The surface of the U6 snRNA-associated Sm-like protein LSm3 that this antibody Fv covered was made up of a helix near the N-terminus, a strand near the C-terminus and the loops beside them. It was largely hydrophobic, with acidic side chains at one rim and backbone groups along the strand that could take a hydrogen-bonding partner.

The target sequence: MGDKSNGNQERGQIAQPLDLVRLSLDERIYVKMRGDRELRGVLHAYDQHMNMILGEVEEIATIVDLDSPNPDQVQKVSRNIDMMYVRGDGVILVSPPMKA

The starting Fv: VH: EVQLVESGPALVKPTQTLTLTCSFSGFSLSTSGVWLSWIRQPPGKALEWLALIAFSSRSDYITYSSSLKTRLTISKDTSKSQVVLTMTNMDPVDTATYYCARSFILLGNLTVTVDLWGRGTLVTVSS VL: QPVLTQPPSASGTPGQRVTISCSGSSSNIGSGYVSWYQQVPGTAPKLLIYGNSKRPSGVPDRFSGSKSATSASLAISGLQSEDEADYYCAANDSSLRLIQVFGGGTKLTVL

This is the structural model for those sequences.
């Protein structure tokens, strides 16, 4: 069970970055993945390696239209996913959701 | 687009209390959390971190610079999409440009990184 | 004094390659990630490099970052007049990973 901090640690309520992730449990979170993939979803669970279970996910991916006359044209597409397992080794960053 | 705008007095007399506001445009604090830092830079000197507030729909977490914690208070006003920093007992050494800035966690080493900055507001403390 | 040490100024002519150094310690640059910020006078600082060498969307690839031991470097190739700005390095500290420690800034002048 261990020695958890007591009420004498009122200052600095957030001691480490994982405290910020814990704050986000059951809240929507933004996740940037390798490969130009972005996710917004409800954080149901995570572990120390940032493997995550997300629900109500909106995935935004960048794709290249190979049939386009302009090969530099890219397109962002979105899809909705009810439940998604995210491997931590594919995650670049996490934050609260914010519109860009 | 999301923008952060700092506002407050340009001039403060010694011993007075400074109140700074960070306003969020293009983003609602009533339905979304944020991880935000206050940072200052005295003229010609290094940037200095002052405080971090992280909040969600359930609770707020707040951390202050240990050297300034007795002088600092940070709060939010979700109806106005604002975060407010108060600093008591101002002194000429507190003259600086004050910034608010958004943060994220970079997963490779679980470190907090500042990404989106306001333009900053210069506060001069002088008689 | 800034926790991270940068030269106070740097200069170059259009088309040149310029580097800006950032010196720290084993507790920050040596064990943490480095970020770089660009501030054009009168505007907000902008994240230029994060995670030592990664560029956010919209930052041209002529900006590059690197780190070695307790030092970091920002390189700007093909220098352009709009690159005239203040540049700040930042790094996470191993004891306070919730925040960044900063350099004092380098004013880059394009001649």
């Amino acid at each position: 069970m261990g020695d958890k901090s007591n009420g004498n640690q009122e200052r600095g309520q957030i001691a480490q970055p994982l405290d910020l992730v814990r704050l986000s449990l059951d809240e929507r979170i933004y996740v940037k993945m390798r490969g130009d993939r972005e996710l917004r979803g409800v954080l149901h669970a995570y572990d120390q390696h940032m493997n995550m279970i997300l629900g109500e996910v909106e995935e935004i991916a960048t794709i290249v239209d190979l049939d386009s006359p302009n090969p530099d044209q890219v397109q962002k597409v979105s899809r909705n996913i009810d439940m998604m397992y995210v491997r931590g080794d594919g995650v670049i960053l996490v934050s609260p959701p914010m519109k860009a | 687009e999301v923008q952060l705008v700092e506002s407050g007095p340009a001039l403060v007399k010694p011993t007075q209390t400074l109140t700074l506001t960070c306003s969020f445009s293009g983003f609602s604090l009533s339905t979304s959390g944020v991880w935000l830092s206050w940072i200052r830079q005295p003229p010609g000197k290094a940037l200095e971190w002052l405080a971090l507030i992280a909040f969600s729909s359930r609770s707020d977490y707040i951390t202050y610079s240990s050297s300034l914690k007795t002088r600092l208070t940070i709060s939010k006003d979700t109806s106005k999409s604002q975060v407010v920093l108060t600093m008591t007992n101002m002194d000429p050494v507190d003259t600086a440009t004050y910034y608010c800035a958004r943060s994220f966690i970079l997963l490779g080493n679980l470190t907090v990184t500042v990404d989106l900055w306001g333009r900053g507001t210069l506060v001069t403390v002088s008689s | 004094q800034p926790v991270l040490t940068q030269p106070p100024s740097a200069s170059g002519t259009p088309g040149q390659r310029v580097t800006i150094s950032c010196s720290g310690s084993s507790s920050n640059i040596g064990s943490g990630y480095v970020s770089w910020y660009q501030q054009v006078p009168g505007t907000a600082p902008k994240l230029l490099i994060y995670g030592n060498s990664k560029r956010p969307s919209g930052v041209p690839d002529r900006f590059s970052g690197s780190k070695s031991a307790t030092s970091a470097s920002l390189a700007i190739s093909g220098l352009q007049s709009e690159d005239e700005a203040d540049y700040y390095c930042a790094a996470n500290d191993s004891s306070l990973r919730l925040i960044q420690v900063f350099g004092g800034g380098t004013k880059l002048t394009v001649l």

Every structure and every effect on binding described here was computed, and none was measured. Residues are numbered sequentially along each chain; those marked VH or VL belong to the antibody, and all others to the target.

In the starting model, CDR-H3 ran along the strand from Ile92 to Val94 and reached across to the helix, CDR-H2 met Leu23 and the acidic rim, and CDR-L3 covered the loop leading into the helix. Each round altered the parent, the best design up to that point.

Round 1 made the substitution VH Ser57Gly in CDR-H2, where the serine hydrogen-bonded to Glu27 through both side chain and backbone. With glycine, predicted binding came out far weaker than for the parent. The variant could not be placed reliably on the target. Loss of the hydroxyl, together with a more flexible backbone, may have undone both bonds.

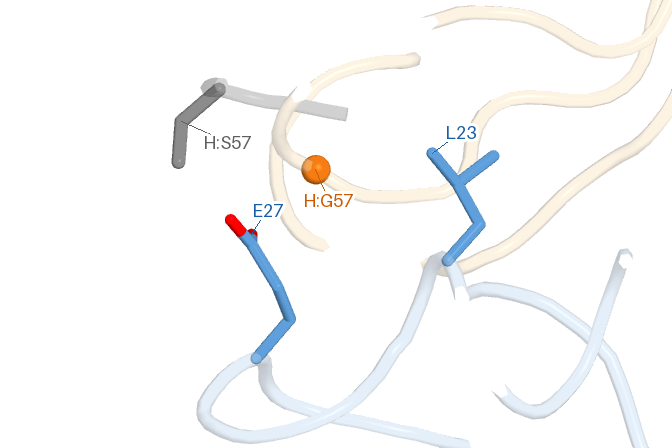
VH Ser57Gly is laid onto the parent's pose beside Leu23 and Glu27, with the old side chain gray, the new residue orange and target residues blue. Only one of the repeated predictions is pictured each time, with dashes for its possible hydrogen bonds; some don't hold up in repeat predictions, and the text doesn't count them.

Round 2 introduced VH Ile105Glu in CDR-H3. The isoleucine lay against Pro17, Leu20 and Val94, and its backbone bonded to that of Val94. Applied to the parent, the substitution was predicted to disfavor binding heavily. No dependable pose emerged, probably because a carboxylate would have had to shed its water among nonpolar groups that offered nothing in return.

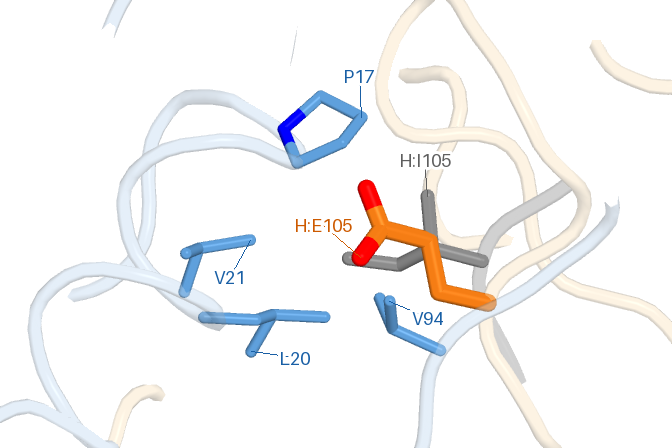
VH Ile105Glu is superimposed on the parent's pose among Pro17, Leu20, Val21 and Val94.

Round 3 combined VH Ser59Lys and VH Thr111Ser, whose original residues only grazed Leu23 and Pro17, respectively. When modelled, the pair appeared to enhance binding, and the variant became the parent. The lysine formed a salt bridge with Glu10 and leaned on Leu23, while the new serine made no lasting contact. The pose shifted, and VH Val2 and VH Phe27 left Met98. The salt bridge was a possible cause of the gain, but neither substitution could be credited alone.

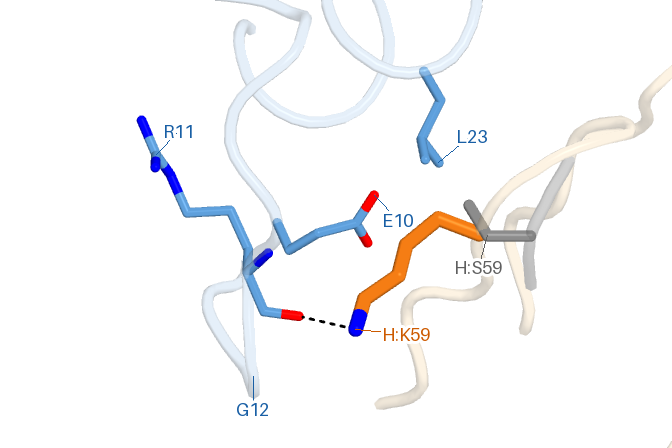
VH Ser59Lys is shown with Glu10, Arg11, Gly12 and Leu23.

Round 4 tested VH Ser103Leu, at a CDR-H3 position that merely brushed Ser95 and Pro96. The Fv ended up binding better in the prediction, and the leucine was carried forward. It touched those residues just as lightly, so the contacts did not explain the gain. It may have steadied the loop from within the antibody.

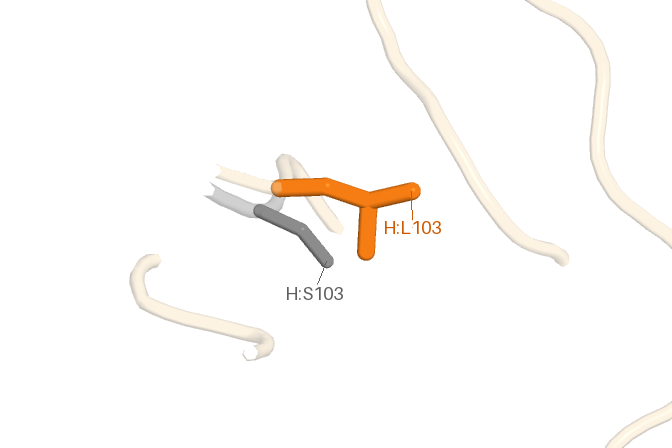
VH Ser103Leu is shown with no target residue near enough to draw.

Round 5 made VH Ile105Phe, exchanging the branched side chain between Pro17, Leu20 and Val94 for an aromatic ring. Bearing it, the Fv was predicted to bind far less strongly. The phenylalanine kept Pro17, Val94 and the backbone bond, but met Leu18 and Val21 in place of Leu20; the pose moved, and VH Leu110 lost Leu18. Taken with the glutamate result, this suggested a site selective for shape as well as hydrophobicity.

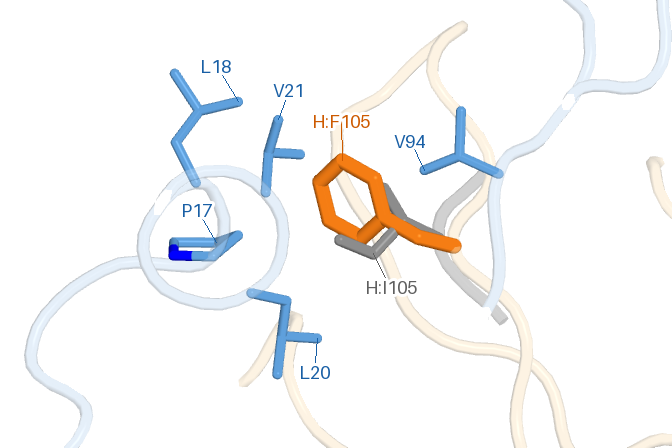
VH Ile105Phe appears among Pro17, Leu18, Leu20, Val21 and Val94.

Round 6 brought VH Arg58Lys to CDR-H2, where the arginine by now only skimmed Glu27. Computed affinity was likely on par with that of the parent, which was retained. The lysine made a salt bridge to Asp26. Such ion pairs at the edge of an interface compete with water, which may be why this one added nothing evident.

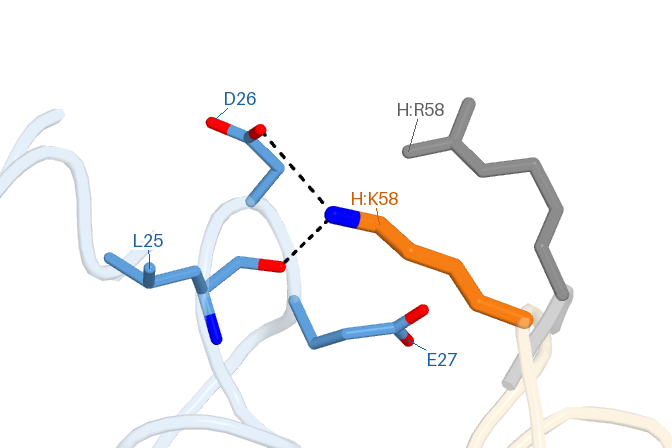
VH Arg58Lys is drawn beside Leu25, Asp26 and Glu27.

Round 7 examined VH Tyr61Trp in the same loop. The tyrosine rested on Asp19 and hydrogen-bonded to Arg22. With tryptophan, predicted binding came out about equal, and the parent stood. The larger ring spread over Gly12, Ile14, Asp19, Arg22 and Leu23, but the hydrogen bond disappeared and VH Leu110 left Leu18. The gains and losses plausibly cancelled.

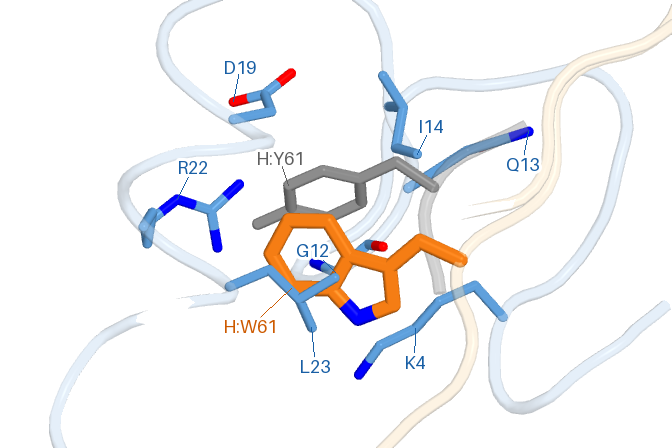
VH Tyr61Trp is shown with neighbours including Gly12, Ile14, Asp19, Arg22 and Leu23.

In round 8, VH Ser56Thr added a methyl group to a CDR-H2 residue that touched Leu23 and hydrogen-bonded to Glu27. The substitution was computed to be neutral for binding and was not kept. Threonine touched both residues without that bond, VH Arg58 gained a salt bridge to Glu27, and VH Leu110 lost Leu18. One polar partner for the glutamate may have stood in for another.

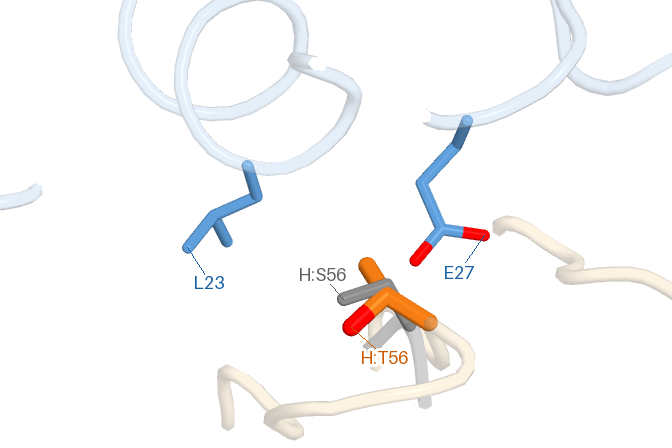
VH Ser56Thr appears next to Leu23 and Glu27.

Round 9 turned to CDR-L3 with VL Leu98Gln, replacing a leucine that covered Ala15, Gln16, Pro17 and Leu20. As modelled, the change appeared to impair binding severely. Glutamine scarcely reached Ala15, and the pose shifted. VL Asn92 picked up Ala15 and Pro17 and VH Phe27 regained Met98, but VL Arg97 lost Pro17 and VH Leu106 lost Ile92. A polar amide was presumably a poor cover for this mostly nonpolar patch.

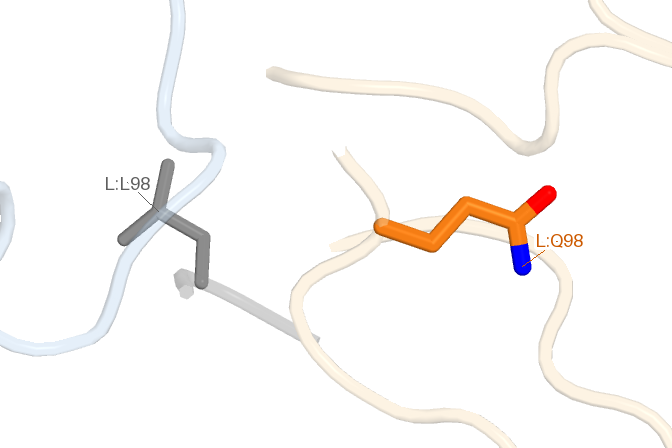
VL Leu98Gln is shown with the parent laid onto the new pose and no target residue within drawing range.

Round 10 reversed a charge in CDR-L2 with VL Lys54Asp, where the lysine lay against Ile92. The Fv ended up with about the same predicted binding, and the parent was unchanged. Aspartate made no persistent contact, while VH Phe27 and VH Val34 came onto Met98. The lysine's contact was probably minor, or its loss was offset.

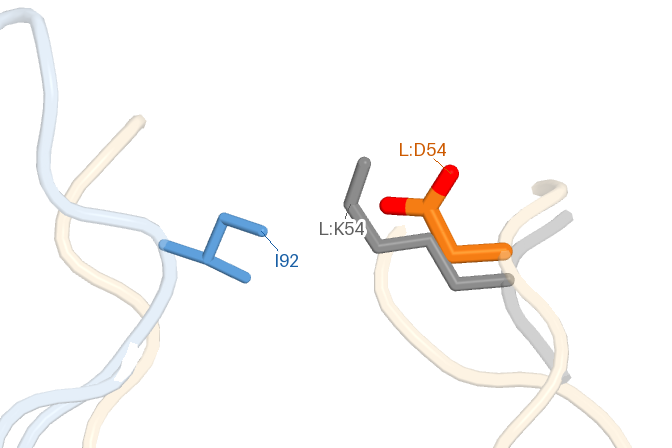
VL Lys54Asp is drawn with Ile92.

Round 11 made VH Leu103Pro, where the leucine was only in glancing contact with Ser95 and Pro96. Carrying proline, the Fv was expected to bind much less strongly. Those contacts stayed slight, while VH Phe27 reached Met98 and VH Lys59 came near the like charge of Arg22. That repulsion may have contributed, but proline also restricts the backbone and lacks an amide hydrogen, so it may have strained CDR-H3.

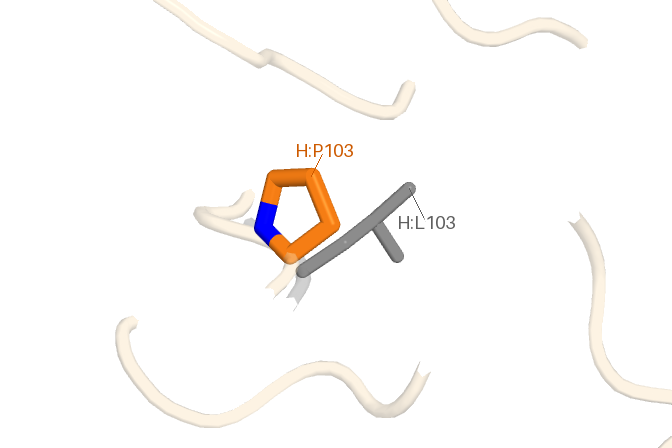
VH Leu103Pro appears without target residues, none being close enough to draw.

Round 12 introduced VH Leu106Pro in CDR-H3, where the leucine rested on Ile92. By computation, the complex was likely far looser than the parent's. Proline only brushed Ile92 and Leu93, and VL Arg97 and VL Leu98 lost Pro17 and Ala15, respectively. Both flanking VH residues made backbone bonds to the target strand, and a proline between them probably disturbed the extended shape that such pairing needs.

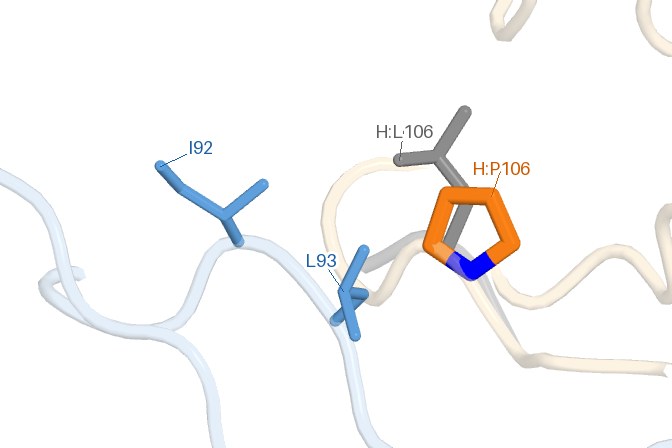
VH Leu106Pro is shown beside Ile92 and Leu93.

Round 13 tested VL Arg97Trp in CDR-L3, where the arginine touched Pro17. With tryptophan, modelled binding came out weaker than for the parent. Yet the new residue covered Ala15, Gln16 and Pro17 and hydrogen-bonded to the backbone of Ala15. These richer contacts did not account for the decline.

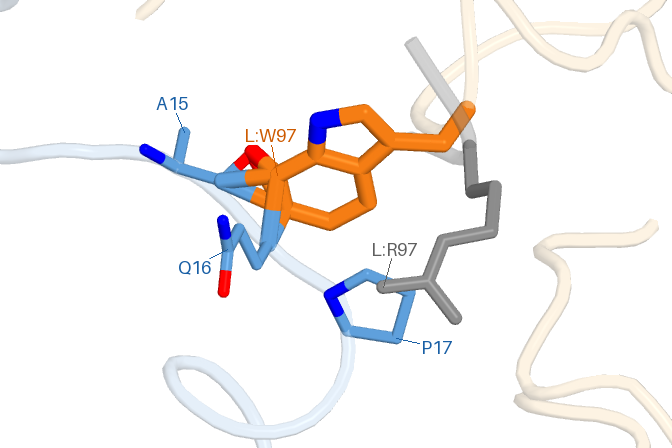
VL Arg97Trp is drawn with Ala15, Gln16 and Pro17.

In round 14, VH Ala54Gly removed a CDR-H2 methyl group that lay at the fringe of Leu20 and Leu23. Applied to the parent, it was predicted to disfavor binding sharply, and the model gave no trustworthy placement. Such light contacts hardly explained so large a loss; more probably, glycine loosened the loop.

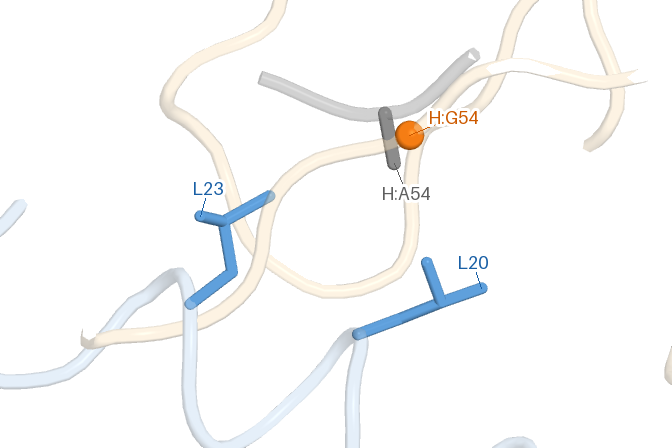
VH Ala54Gly is overlaid on the parent's pose near Leu20 and Leu23.

Round 15 made VH Trp35Tyr in CDR-H1, where the indole spanned Leu20, Val94, Ser95 and Pro96. In the model, tyrosine appeared to impair binding greatly, and the bound pose became uncertain. The smaller ring probably could not bridge helix and strand as tryptophan had.

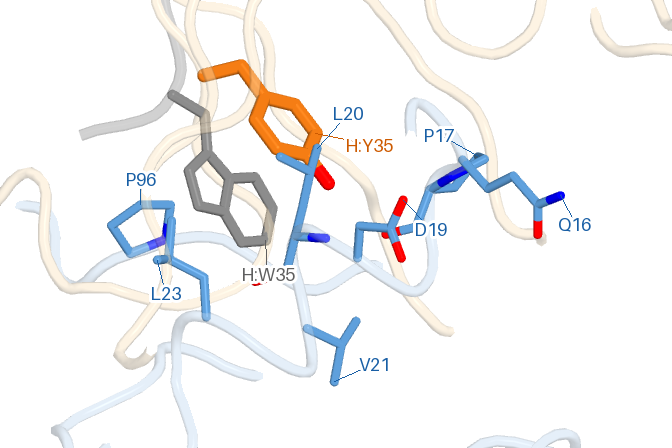
VH Trp35Tyr is laid onto the parent's pose, with Pro17, Leu20, Leu23 and Pro96 among the residues drawn.

Round 16 paired VH Phe104Met with VH Leu107Tyr in CDR-H3. The phenylalanine lay on Leu93; the leucine contacted Met50, Val91, Leu93 and Val94 and shared a backbone bond with Ile92. The Fv ended up binding worse in the prediction. Methionine kept Leu93, whereas tyrosine retained Met50, Val91 and the bond but lost Leu93 and Val94, and VH Leu106 moved from Ile92 to Leu93. Tyrosine may have been too bulky, although the two effects were not separated.

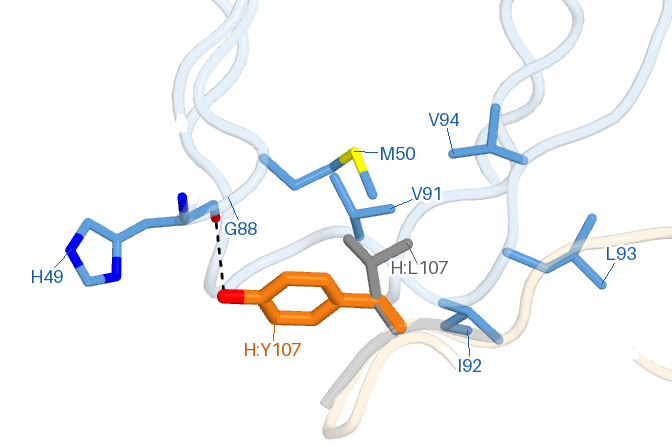
VH Leu107Tyr is shown with Met50, Val91, Ile92, Leu93 and Val94 among its neighbours.

Round 17 joined the reversion VH Lys59Ser to VL Ser94Asp in CDR-L3. In the parent's model the lysine lay along Leu23, and the VL serine had no stable contact. Bearing both substitutions, the Fv was predicted to bind with essentially unchanged strength, and neither was adopted. The restored serine only grazed Leu23, and the aspartate found no steady partner. Unless the aspartate compensated indirectly, the lysine was dispensable in this parent.

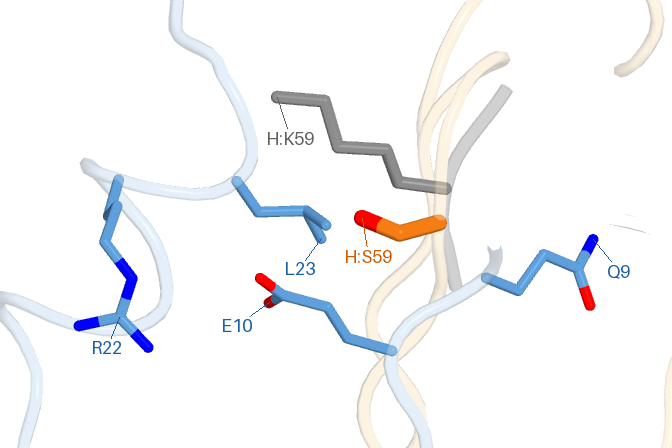
VH Lys59Ser appears with Gln9, Glu10, Arg22 and Leu23.

Round 18 made VH Leu107Val, shortening the side chain that met Met50, Val91, Leu93 and Val94. The computed complex was likely tighter than the parent's, and the substitution was kept. Valine preserved those contacts and the backbone bond, and also rested on Ile92, which VH Leu106 released. Elsewhere, VH Leu110 reached Met50, VH Tyr61 touched Gly12, and VH Asp60 formed a backbone bond with Gly12. A compact, β-branched residue favors extended backbone and may have let the Fv seat more closely.

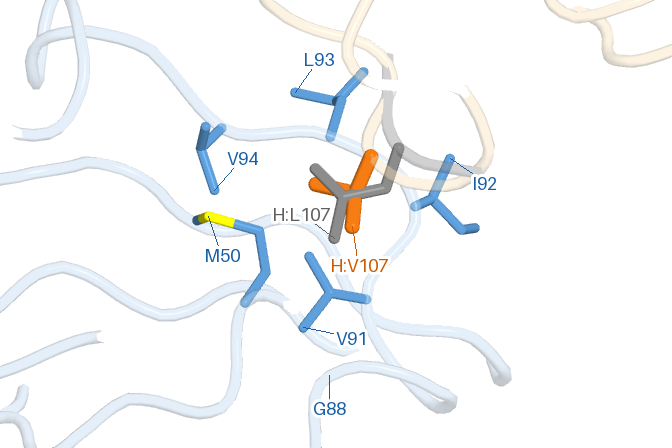
VH Leu107Val is drawn with Met50, Gly88 and Val91 through Val94.

The best design overall came from round 18 and carried VH Ser59Lys, VH Ser103Leu, VH Leu107Val and VH Thr111Ser. It was predicted to bind far better than the starting Fv, and its interface was modelled with confidence.

Its sequence: VH: EVQLVESGPALVKPTQTLTLTCSFSGFSLSTSGVWLSWIRQPPGKALEWLALIAFSSRKDYITYSSSLKTRLTISKDTSKSQVVLTMTNMDPVDTATYYCARLFILVGNLSVTVDLWGRGTLVTVSS VL: QPVLTQPPSASGTPGQRVTISCSGSSSNIGSGYVSWYQQVPGTAPKLLIYGNSKRPSGVPDRFSGSKSATSASLAISGLQSEDEADYYCAANDSSLRLIQVFGGGTKLTVL

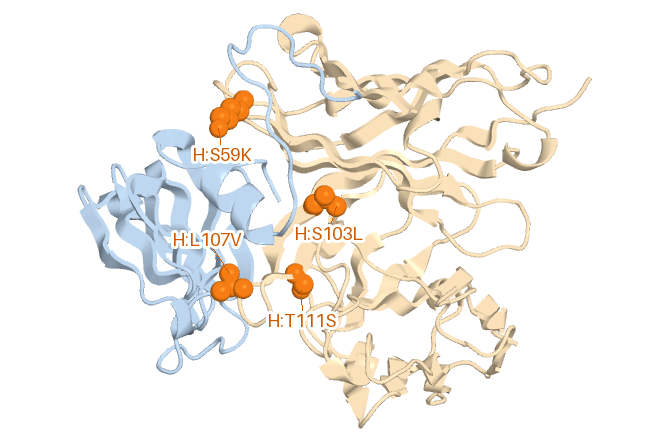
The whole final complex is shown with the target pale blue, the Fv pale orange and the side chains that differ from the start as orange spheres.

The predictions favored a binder that paired its CDR-H3 backbone with Ile92 and Val94 and covered the surface between strand and helix with closely fitted hydrophobic side chains. These were isoleucine at VH 105 against Pro17, Leu20 and Val94, valine at VH 107 beside Met50 and Val91, tryptophan at VH 35 across Leu20 and Pro96, and leucine at VL 98 at the start of the helix. At the rim they favored a hydrogen-bonding serine at VH 57 facing Glu27. They also preferred alanine at VH 54 and leucine at VH 103, which hardly met the target and may have supported the loops.

The more peripheral positions VH 56, 58, 59 and 61 and VL 54 tolerated the substitutions tried, and an added salt bridge or a larger ring did not by itself improve predicted binding. The changes to avoid were charge or aromatic bulk at VH 105, a smaller ring at VH 35, a polar amide at VL 98, tryptophan at VL 97, glycine at VH 54 or 57, proline at VH 103 or 106, and possibly a large ring at VH 107.